The target is a PTS EIIA type-2 domain-containing protein from an uncultured bacterium. Its binding site spans a helical face and the neighbouring loops and strands.

Target sequence: MGSKKRVFEQAGVLFEAHLGLARSVIFDSLFAREKLGSTGLGQGVAIPHGRIKGLKQAAGAFMRLASPVPFDSPDGRPVNLLFILLVPEQATEEHLQILSELAQRFSDRAFRENLQQASDVTAVISLFQA

The binder is an antibody Fv, starting from: VH: EVQLVESGGGLIQPGGSLRLSCAASGFKIPQHEMSWVRQAPGKGLEWVSVIDVEGYIFYADSVKGRFTISRDNSKNTLYLQMSSLRAEDTAVYYCARDHILYIEYWGQGTMVTVSS VL: DIQMTQSPFTLSASVGDRVTITCRASQSIGKNLNWYQQKPGKAPKLLIYAADELQSGVPSRFSGSESGTDFTLTISSLQPEDFATYYCQQKNLSSATFGQGTKVEIK

Here is the predicted structure of the unmutated complex.
Amino acid sequence: MGSKKRVFEQAGVLFEAHLGLARSVIFDSLFAREKLGSTGLGQGVAIPHGRIKGLKQAAGAFMRLASPVPFDSPDGRPVNLLFILLVPEQATEEHLQILSELAQRFSDRAFRENLQQASDVTAVISLFQA
Amino acid sequence: EVQLVESGGGLIQPGGSLRLSCAASGFKIPQHEMSWVRQAPGKGLEWVSVIDVEGYIFYADSVKGRFTISRDNSKNTLYLQMSSLRAEDTAVYYCARDHILYIEYWGQGTMVTVSS
Amino acid sequence: DIQMTQSPFTLSASVGDRVTITCRASQSIGKNLNWYQQKPGKAPKLLIYAADELQSGVPSRFSGSESGTDFTLTISSLQPEDFATYYCQQKNLSSATFGQGTKVEIK
């Protein structure tokens, strides 16, 4: 896992396996959005997102990478914490509210540190639910 | 070096129209959220409008229907088209580059005066 | 709509003083609060984002903190260049709201 493209490929595999969405559609949407401008927040975090034809409701997945990857973040830091957000093609204001809330959560240093330290999926889920 | 230079301000009568420009250097406007913020003389800051990386546009209620934000990628320029101007629109107008939850860079502003 | 209420509107202080400015959000906003400095005739400048994160190049005498919906900007030892107006701000991807401002004047 050494590149932004490989991260988006893995996200495609993840969403296909869990939601039945075609992985190439997911990759193409995430990469197309990223080409407009980096979705890196800084502080080792990114929130890649994309619109998916046929999706009925927003879907998200968290990824923690063993090795950080370059993401063209504004602070120049590589990213190892990602929340990938897929939204219905028609969504506009709703998905911006979700993105704003995610950005707000990740702006909290304690939240980022707890995500780095989490030992399993259950711990991660508990952090997002708190 | 990031720079934002506003122009196009001036004196205009109520009901008139005016287009503000903001020339950017050191970055490409379409790759960033861009906003307008205004400040009436002796008053505080008021957010006016934003255009995001994907081209979605939002306005403050006070200007909705009268102002239009846009950008010209070939000129690396942000615009604010103002119409149906009112005395309460009198302000210094700042062009700004946003980063998601905060404003990172500001221009020096251009003054718009709406007066009979 | 989120409203941001700053206090005080005006504050008189001497060089070397510890200065505290307060901003209250009308509802919970987590750590989503920024502080800007504006000197007369100049554009605002970002000081602090995410309640307590110092922007690059901002002196360490500036700090931010929060408790619930109350946010504080502190200048630990006021310098001559710190006489300015300070604004808090909450923003999301589709809107932004500023506080009314606090003018810090020389005593």

Numbering runs sequentially along each chain, and residues without a heavy-chain or light-chain label belong to the target. One target helix presents L96, L99, S100, A103 and Q104, a loop offers L41, and charged residues include R33, R51 and R109. All structures and binding effects here are computed predictions, not experimental findings.

Hypothetically, would heavy-chain I to F at position 100, with light-chain K to V at position 31 and L to R at position 93, make binding worse or better? The original residues touch L41, D108 and the L96/L99 patch, respectively.

Prediction: Far worse. The variant has no reliable placement. Arginine may be a poor match for the leucine patch, but the three effects cannot be separated.

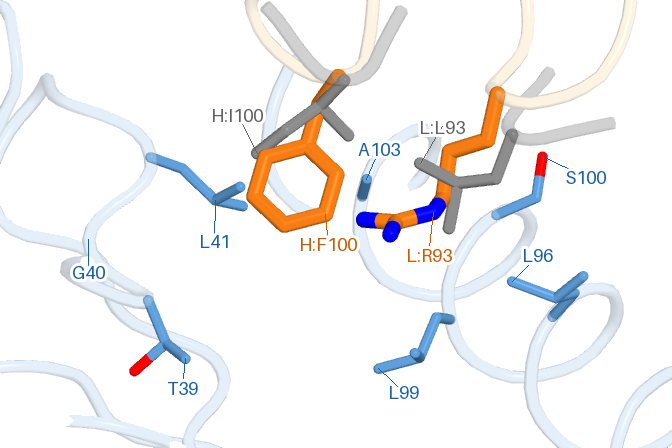
Light-chain L to R at position 93 and heavy-chain I to F at position 100 near L41, L96 and L99, with old side chains gray, new ones orange and target residues blue. Throughout, dashed lines are the polar contacts of just the one model drawn; the discussion ignores those that don't recur across predictions.

If light-chain N to L at position 92 were made, would binding suffer? The asparagine only grazes S100.

Prediction: Yes, badly. No convincing complex forms. Such a slight contact does not explain the loss, though a polar residue may help this loop keep its shape.

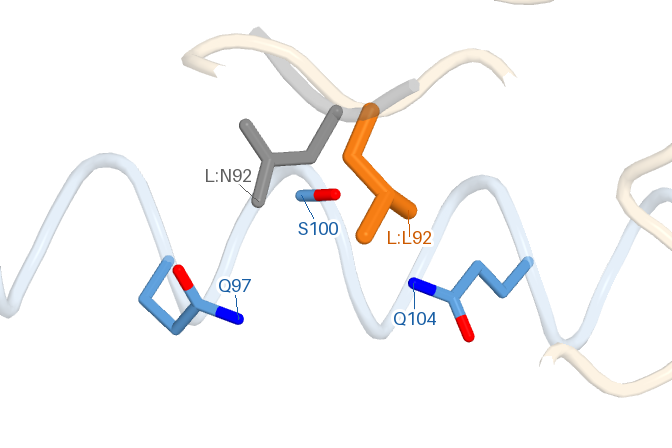
Light-chain N to L at position 92, beside Q97, S100 and Q104.

Do light-chain K to W at position 31, N to D at position 32 and L to V at position 93 help or hurt? The originals rest against D108, Q104 and L96/L99, respectively.

Prediction: They hurt greatly, leaving the binding geometry uncertain. Removing a positive charge and adding a negative one near D108 could contribute, as could valine's shorter reach.

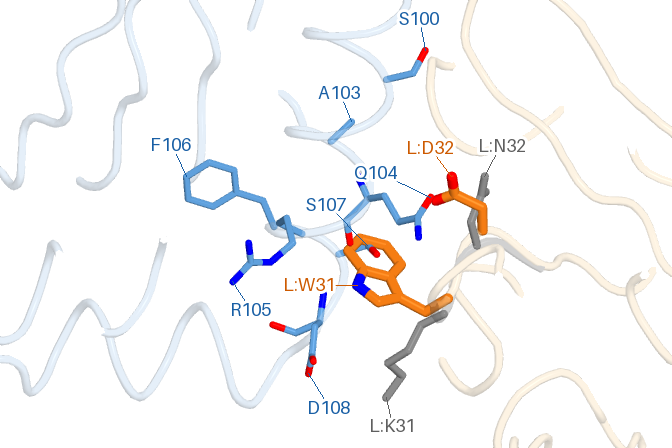
Light-chain K to W at position 31 and N to D at position 32, overlaid on the earlier pose near Q104 and D108.

What's the verdict on heavy-chain F to A at position 58? The ring lies against L96.

Prediction: Neutral, with binding about unchanged. Alanine makes no lasting contact, and heavy-chain Y56 loses its hold on R51. The ring seems dispensable here, but the substitution is not kept.

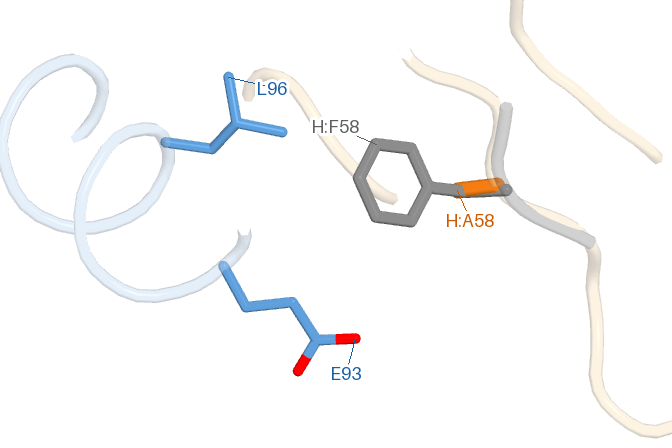
Heavy-chain F to A at position 58, near E93 and L96.

Is heavy-chain E to D at position 54 favourable or unfavourable? The glutamate leans on R33.

Prediction: Strongly unfavourable. The binder cannot be placed with confidence. Aspartate keeps the charge but is one carbon shorter, so reach may matter in this setting.

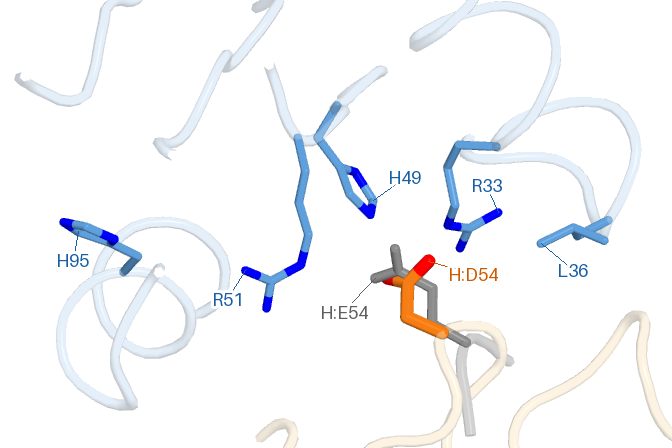
Heavy-chain E to D at position 54, near R33, R51 and H95.

How is binding affected by heavy-chain L to I at position 101? The leucine sits against A103 and Q104.

Prediction: Very negatively. No dependable bound structure emerges. Isoleucine is the same size but branches nearer the backbone, which suggests that this spot on the helix is sensitive to shape.

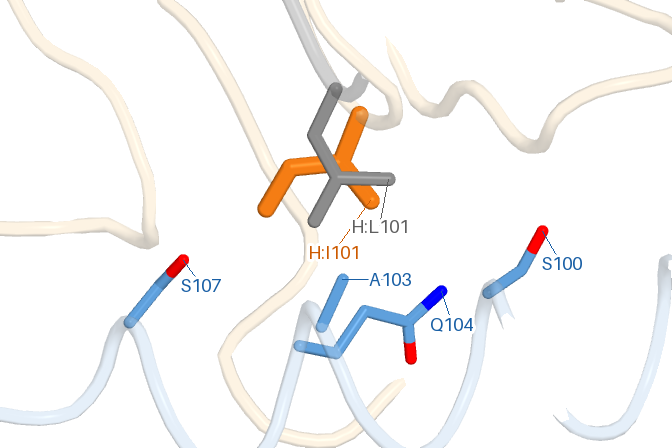
Heavy-chain L to I at position 101, beside A103 and Q104.

Would binding be worse or better with heavy-chain Y to M at position 56 and F to W at position 58, plus light-chain K to Q at position 31 and N to R at position 32? The tyrosine hydrogen-bonds to R51, and the others touch L96, D108 and Q104, respectively.

Prediction: Much worse. Contacts on both chains are altered at once, and without a trustworthy structure no single substitution can be blamed.

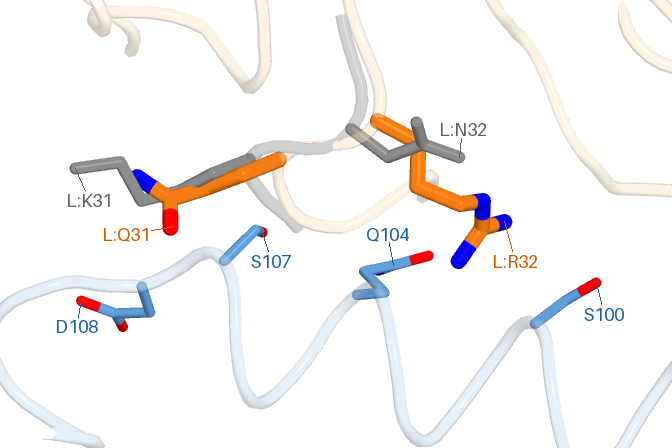
Light-chain K to Q at position 31 and N to R at position 32, overlaid on the earlier pose near Q104 and D108.

Would binding suffer from heavy-chain Y to G at position 56? Besides its hydrogen bond, the tyrosine presses against R51 and T92.

Prediction: Yes, severely. The complex becomes poorly defined. Glycine removes the whole side chain and loosens the backbone, and either could be responsible.

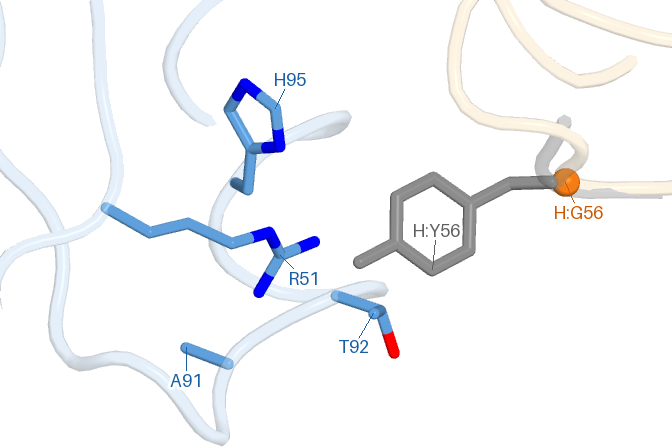
Heavy-chain Y to G at position 56, near R51, T92 and H95.

Does heavy-chain I to Y at position 100 help or hurt? The isoleucine contacts L41.

Prediction: It helps, making this the best design so far. Tyrosine keeps the L41 contact, reaches A103 and hydrogen-bonds to the T39 backbone. A long ring with a polar tip probably suits the space between loop and helix, where nonpolar side chains lie beside an available backbone group.

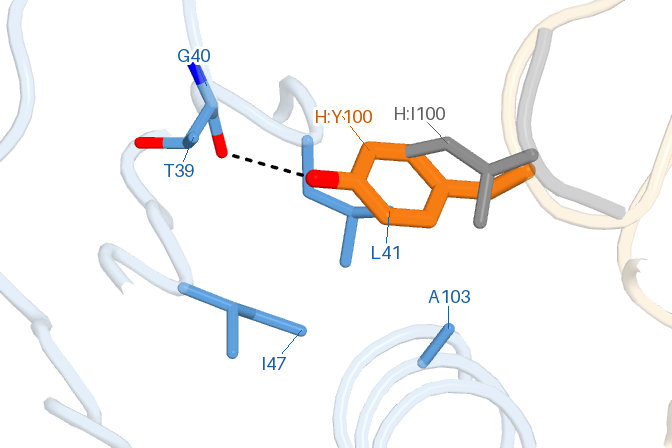
Heavy-chain I to Y at position 100, among T39, L41 and A103.

With that tyrosine carried forward, what's the verdict on heavy-chain Q to K at position 31 and D to N at position 52, plus light-chain S to L at position 94? The glutamine touches G37, the aspartate brushes L96, and the serine has no stable partner.

Prediction: Favourable. Binding improves, and all three join the best design so far. The new leucine meets E93, L96 and Q97, while the other two positions keep their contacts. Heavy-chain Y100 loses its bond to T39. Covering more of the helix is a plausible source of the gain, though the leucine is not tested alone.

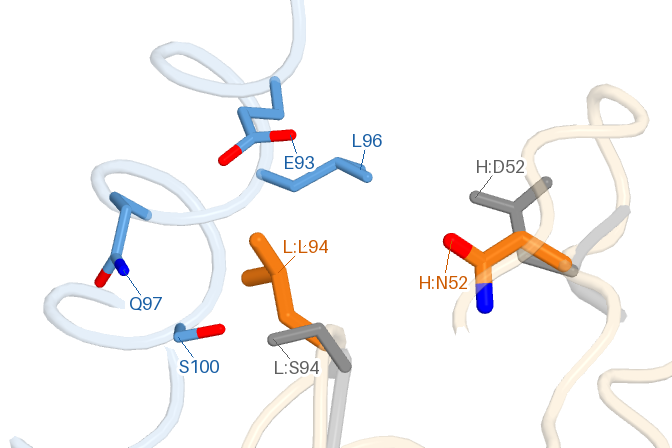
Light-chain S to L at position 94 and heavy-chain D to N at position 52, near E93, L96 and Q97.

Is heavy-chain Y to F at position 56 favourable or unfavourable alongside light-chain Y to T at position 49, N to E at position 92 and L to D at position 93? The tyrosines hydrogen-bond to R51 and Q43, respectively. The asparagine skims Q97 and S100, and the leucine covers L96 and L99.

Prediction: Highly unfavourable, with no clear binding arrangement. Burying acidic groups beside the target's leucines is likely to be costly, although the lost hydroxyl contacts may also contribute.

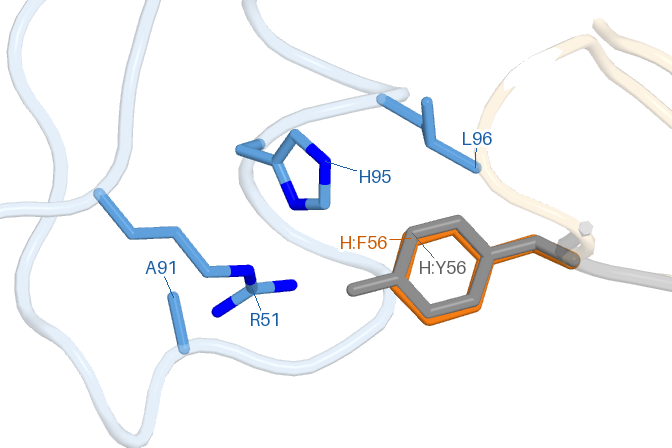
Heavy-chain Y to F at position 56, overlaid on the earlier pose near R51, H95 and L96.

How is binding affected by heavy-chain H to Y at position 99? The histidine nestles against L41 and P74 and hydrogen-bonds to the L41 backbone.

Prediction: Negatively. Tyrosine keeps both neighbours but bonds to the G40 backbone instead. Light-chain L93 gains packing against S100, while heavy-chain Y100 loses A103, so the larger ring may be nudging its own loop out of place.

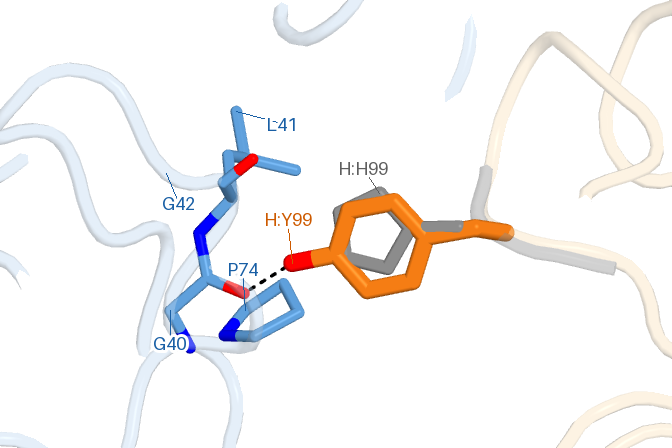
Heavy-chain H to Y at position 99, beside G40, L41 and P74.

Would heavy-chain H to G at position 99, with light-chain N to T at position 92 and L to T at position 94, make binding worse or better? The histidine holds L41 and P74, the asparagine grazes Q97 and S100, and the leucine spans E93, L96 and Q97.

Prediction: Far worse. Glycine loses the histidine's contacts, light-chain T92 only brushes S100, and light-chain T94 retains just L96. Light-chain L93 also shifts its packing from L96 to S100. Thinning two contact patches together probably explains the drop.

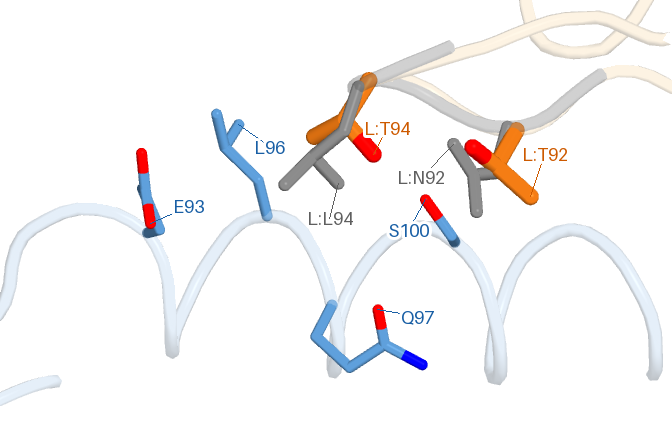
Light-chain L to T at position 94 and N to T at position 92, near L96, Q97 and S100.

If heavy-chain P to M at position 30 were combined with light-chain I to K at position 29 and E to L at position 53, would binding suffer? The proline just reaches L36, the isoleucine's backbone hydrogen-bonds to Q104, and the glutamate forms salt bridges with R109 and R112.

Prediction: No, it holds steady, and the best design so far stands. Methionine still skims L36, lysine keeps the backbone bond and adds packing against Q104, and leucine trades the salt bridges for contact with Q43. Elsewhere, hydrogen bonds to T92 and Q104 appear as contacts with A103 and E93 fade. Gains may offset losses, or the salt bridges may contribute little.

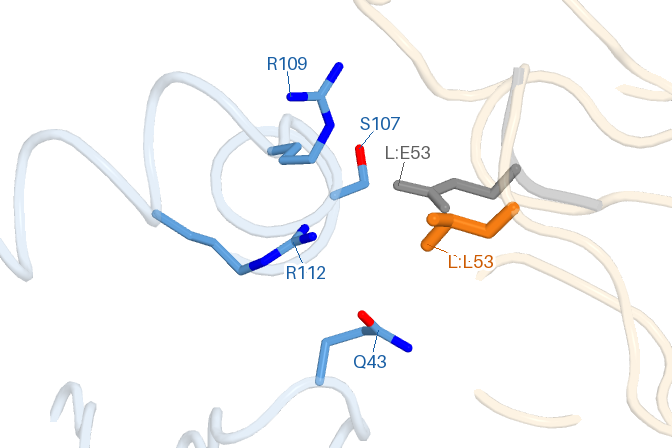
Light-chain E to L at position 53, near Q43, R109 and R112.

Does heavy-chain N to Y at position 52 help or hurt? The asparagine makes only glancing contact with L96.

Prediction: It hurts. Tyrosine settles against L96, while heavy-chain E54 exchanges its hydrogen bond to H95 for one to H49 and a salt bridge with R33. The ring may force a less suitable arrangement, but the contacts do not clearly explain the loss.

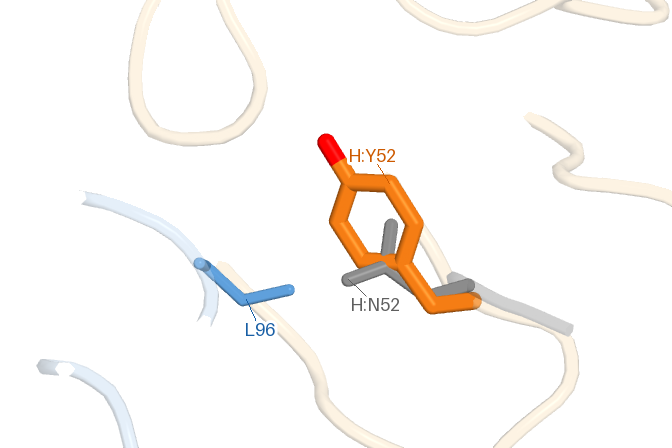
Heavy-chain N to Y at position 52, beside L96.

What's the verdict on heavy-chain N to Q at position 52, E to D at position 54 and Y to F at position 56? The asparagine grazes L96, the glutamate touches R33 and bonds to H95, and the tyrosine bonds to R51 while contacting H95 and L96.

Prediction: Neutral, so none is kept. Glutamine rests on L96, aspartate keeps the H95 bond, and phenylalanine leaves R51 to lie against T92, E93, H95 and L96. The same aspartate is very damaging alone in the starting design, so its effect appears to depend on the surrounding sequence.

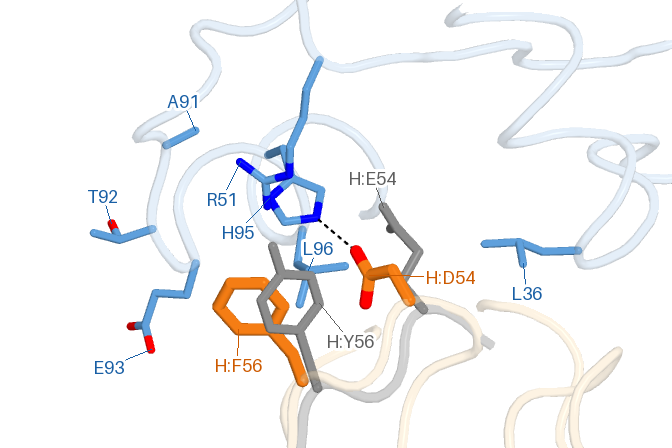
Heavy-chain Y to F at position 56 and E to D at position 54, near R51, T92, H95 and L96.

Are heavy-chain E to D at position 33 and E to P at position 104, plus light-chain G to R at position 30 and N to T at position 92, favourable or unfavourable? The first has no consistent target contact, and the others lightly touch P74, Q104 and Q97/S100, respectively.

Prediction: Favourable, and all four are kept. Arginine lies against R105 despite their like charges, threonine skims S100 and Q104, and neither heavy-chain replacement makes a lasting contact. Heavy-chain Y100 regains its T39 bond and light-chain L93 adds packing against S100, while light-chain I29 loses its bond to Q104. The benefit may come indirectly through loop shape, and no substitution can be singled out.

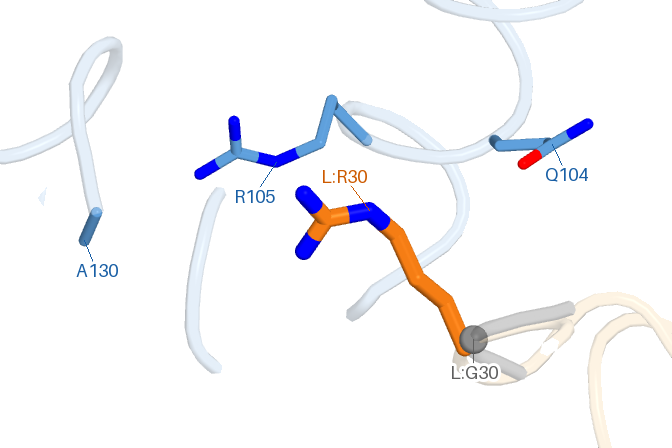
Light-chain G to R at position 30, near Q104, R105 and A130.

This design is the best overall, and is predicted to bind far better than the start. It carries heavy-chain K31, D33, N52, Y100 and P104, with light-chain R30, T92 and L94.

Final sequence: VH: EVQLVESGGGLIQPGGSLRLSCAASGFKIPKHDMSWVRQAPGKGLEWVSVINVEGYIFYADSVKGRFTISRDNSKNTLYLQMSSLRAEDTAVYYCARDHYLYIPYWGQGTMVTVSS VL: DIQMTQSPFTLSASVGDRVTITCRASQSIRKNLNWYQQKPGKAPKLLIYAADELQSGVPSRFSGSESGTDFTLTISSLQPEDFATYYCQQKTLLSATFGQGTKVEIK

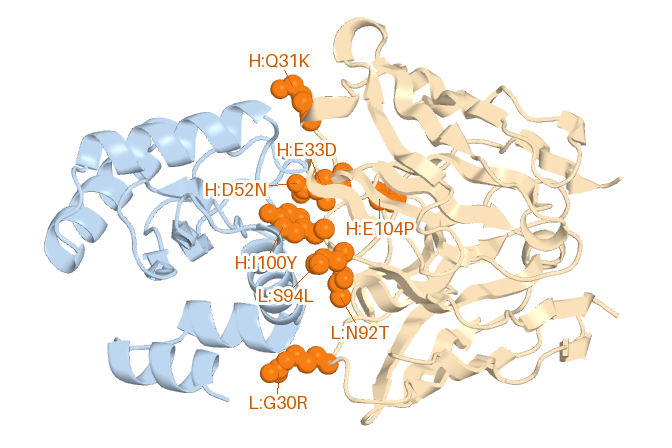
The final complex, with the target pale blue, the binder pale orange and side chains that differ from the start as orange spheres.

The predictions favour a binder that grips both the L41 loop and the helix from T92 to Q104. On the heavy chain, that means histidine at position 99 to bond with the loop's backbone, tyrosine at 100 to bridge loop and helix, and leucine at 101 against A103 and Q104. Light-chain leucines at 93 and 94 cover the patch around L96, although their support comes from combined substitutions.

Near R51 and H95, the predictions favour an aromatic ring at heavy-chain position 56, with glutamate the safer choice at 54 and a modest polar residue at 52. Light-chain position 92 suits a small, uncharged polar side chain. The ring of heavy-chain F58 and the salt bridges of light-chain E53 look more negotiable.

The changes to avoid on the heavy chain are glycine at 56, tyrosine at 52 or 99, and isoleucine at 101. On the light chain, avoid leucine at 92 and, more tentatively, a charge at 93. Against this target, even a conservative substitution can sharply weaken predicted binding.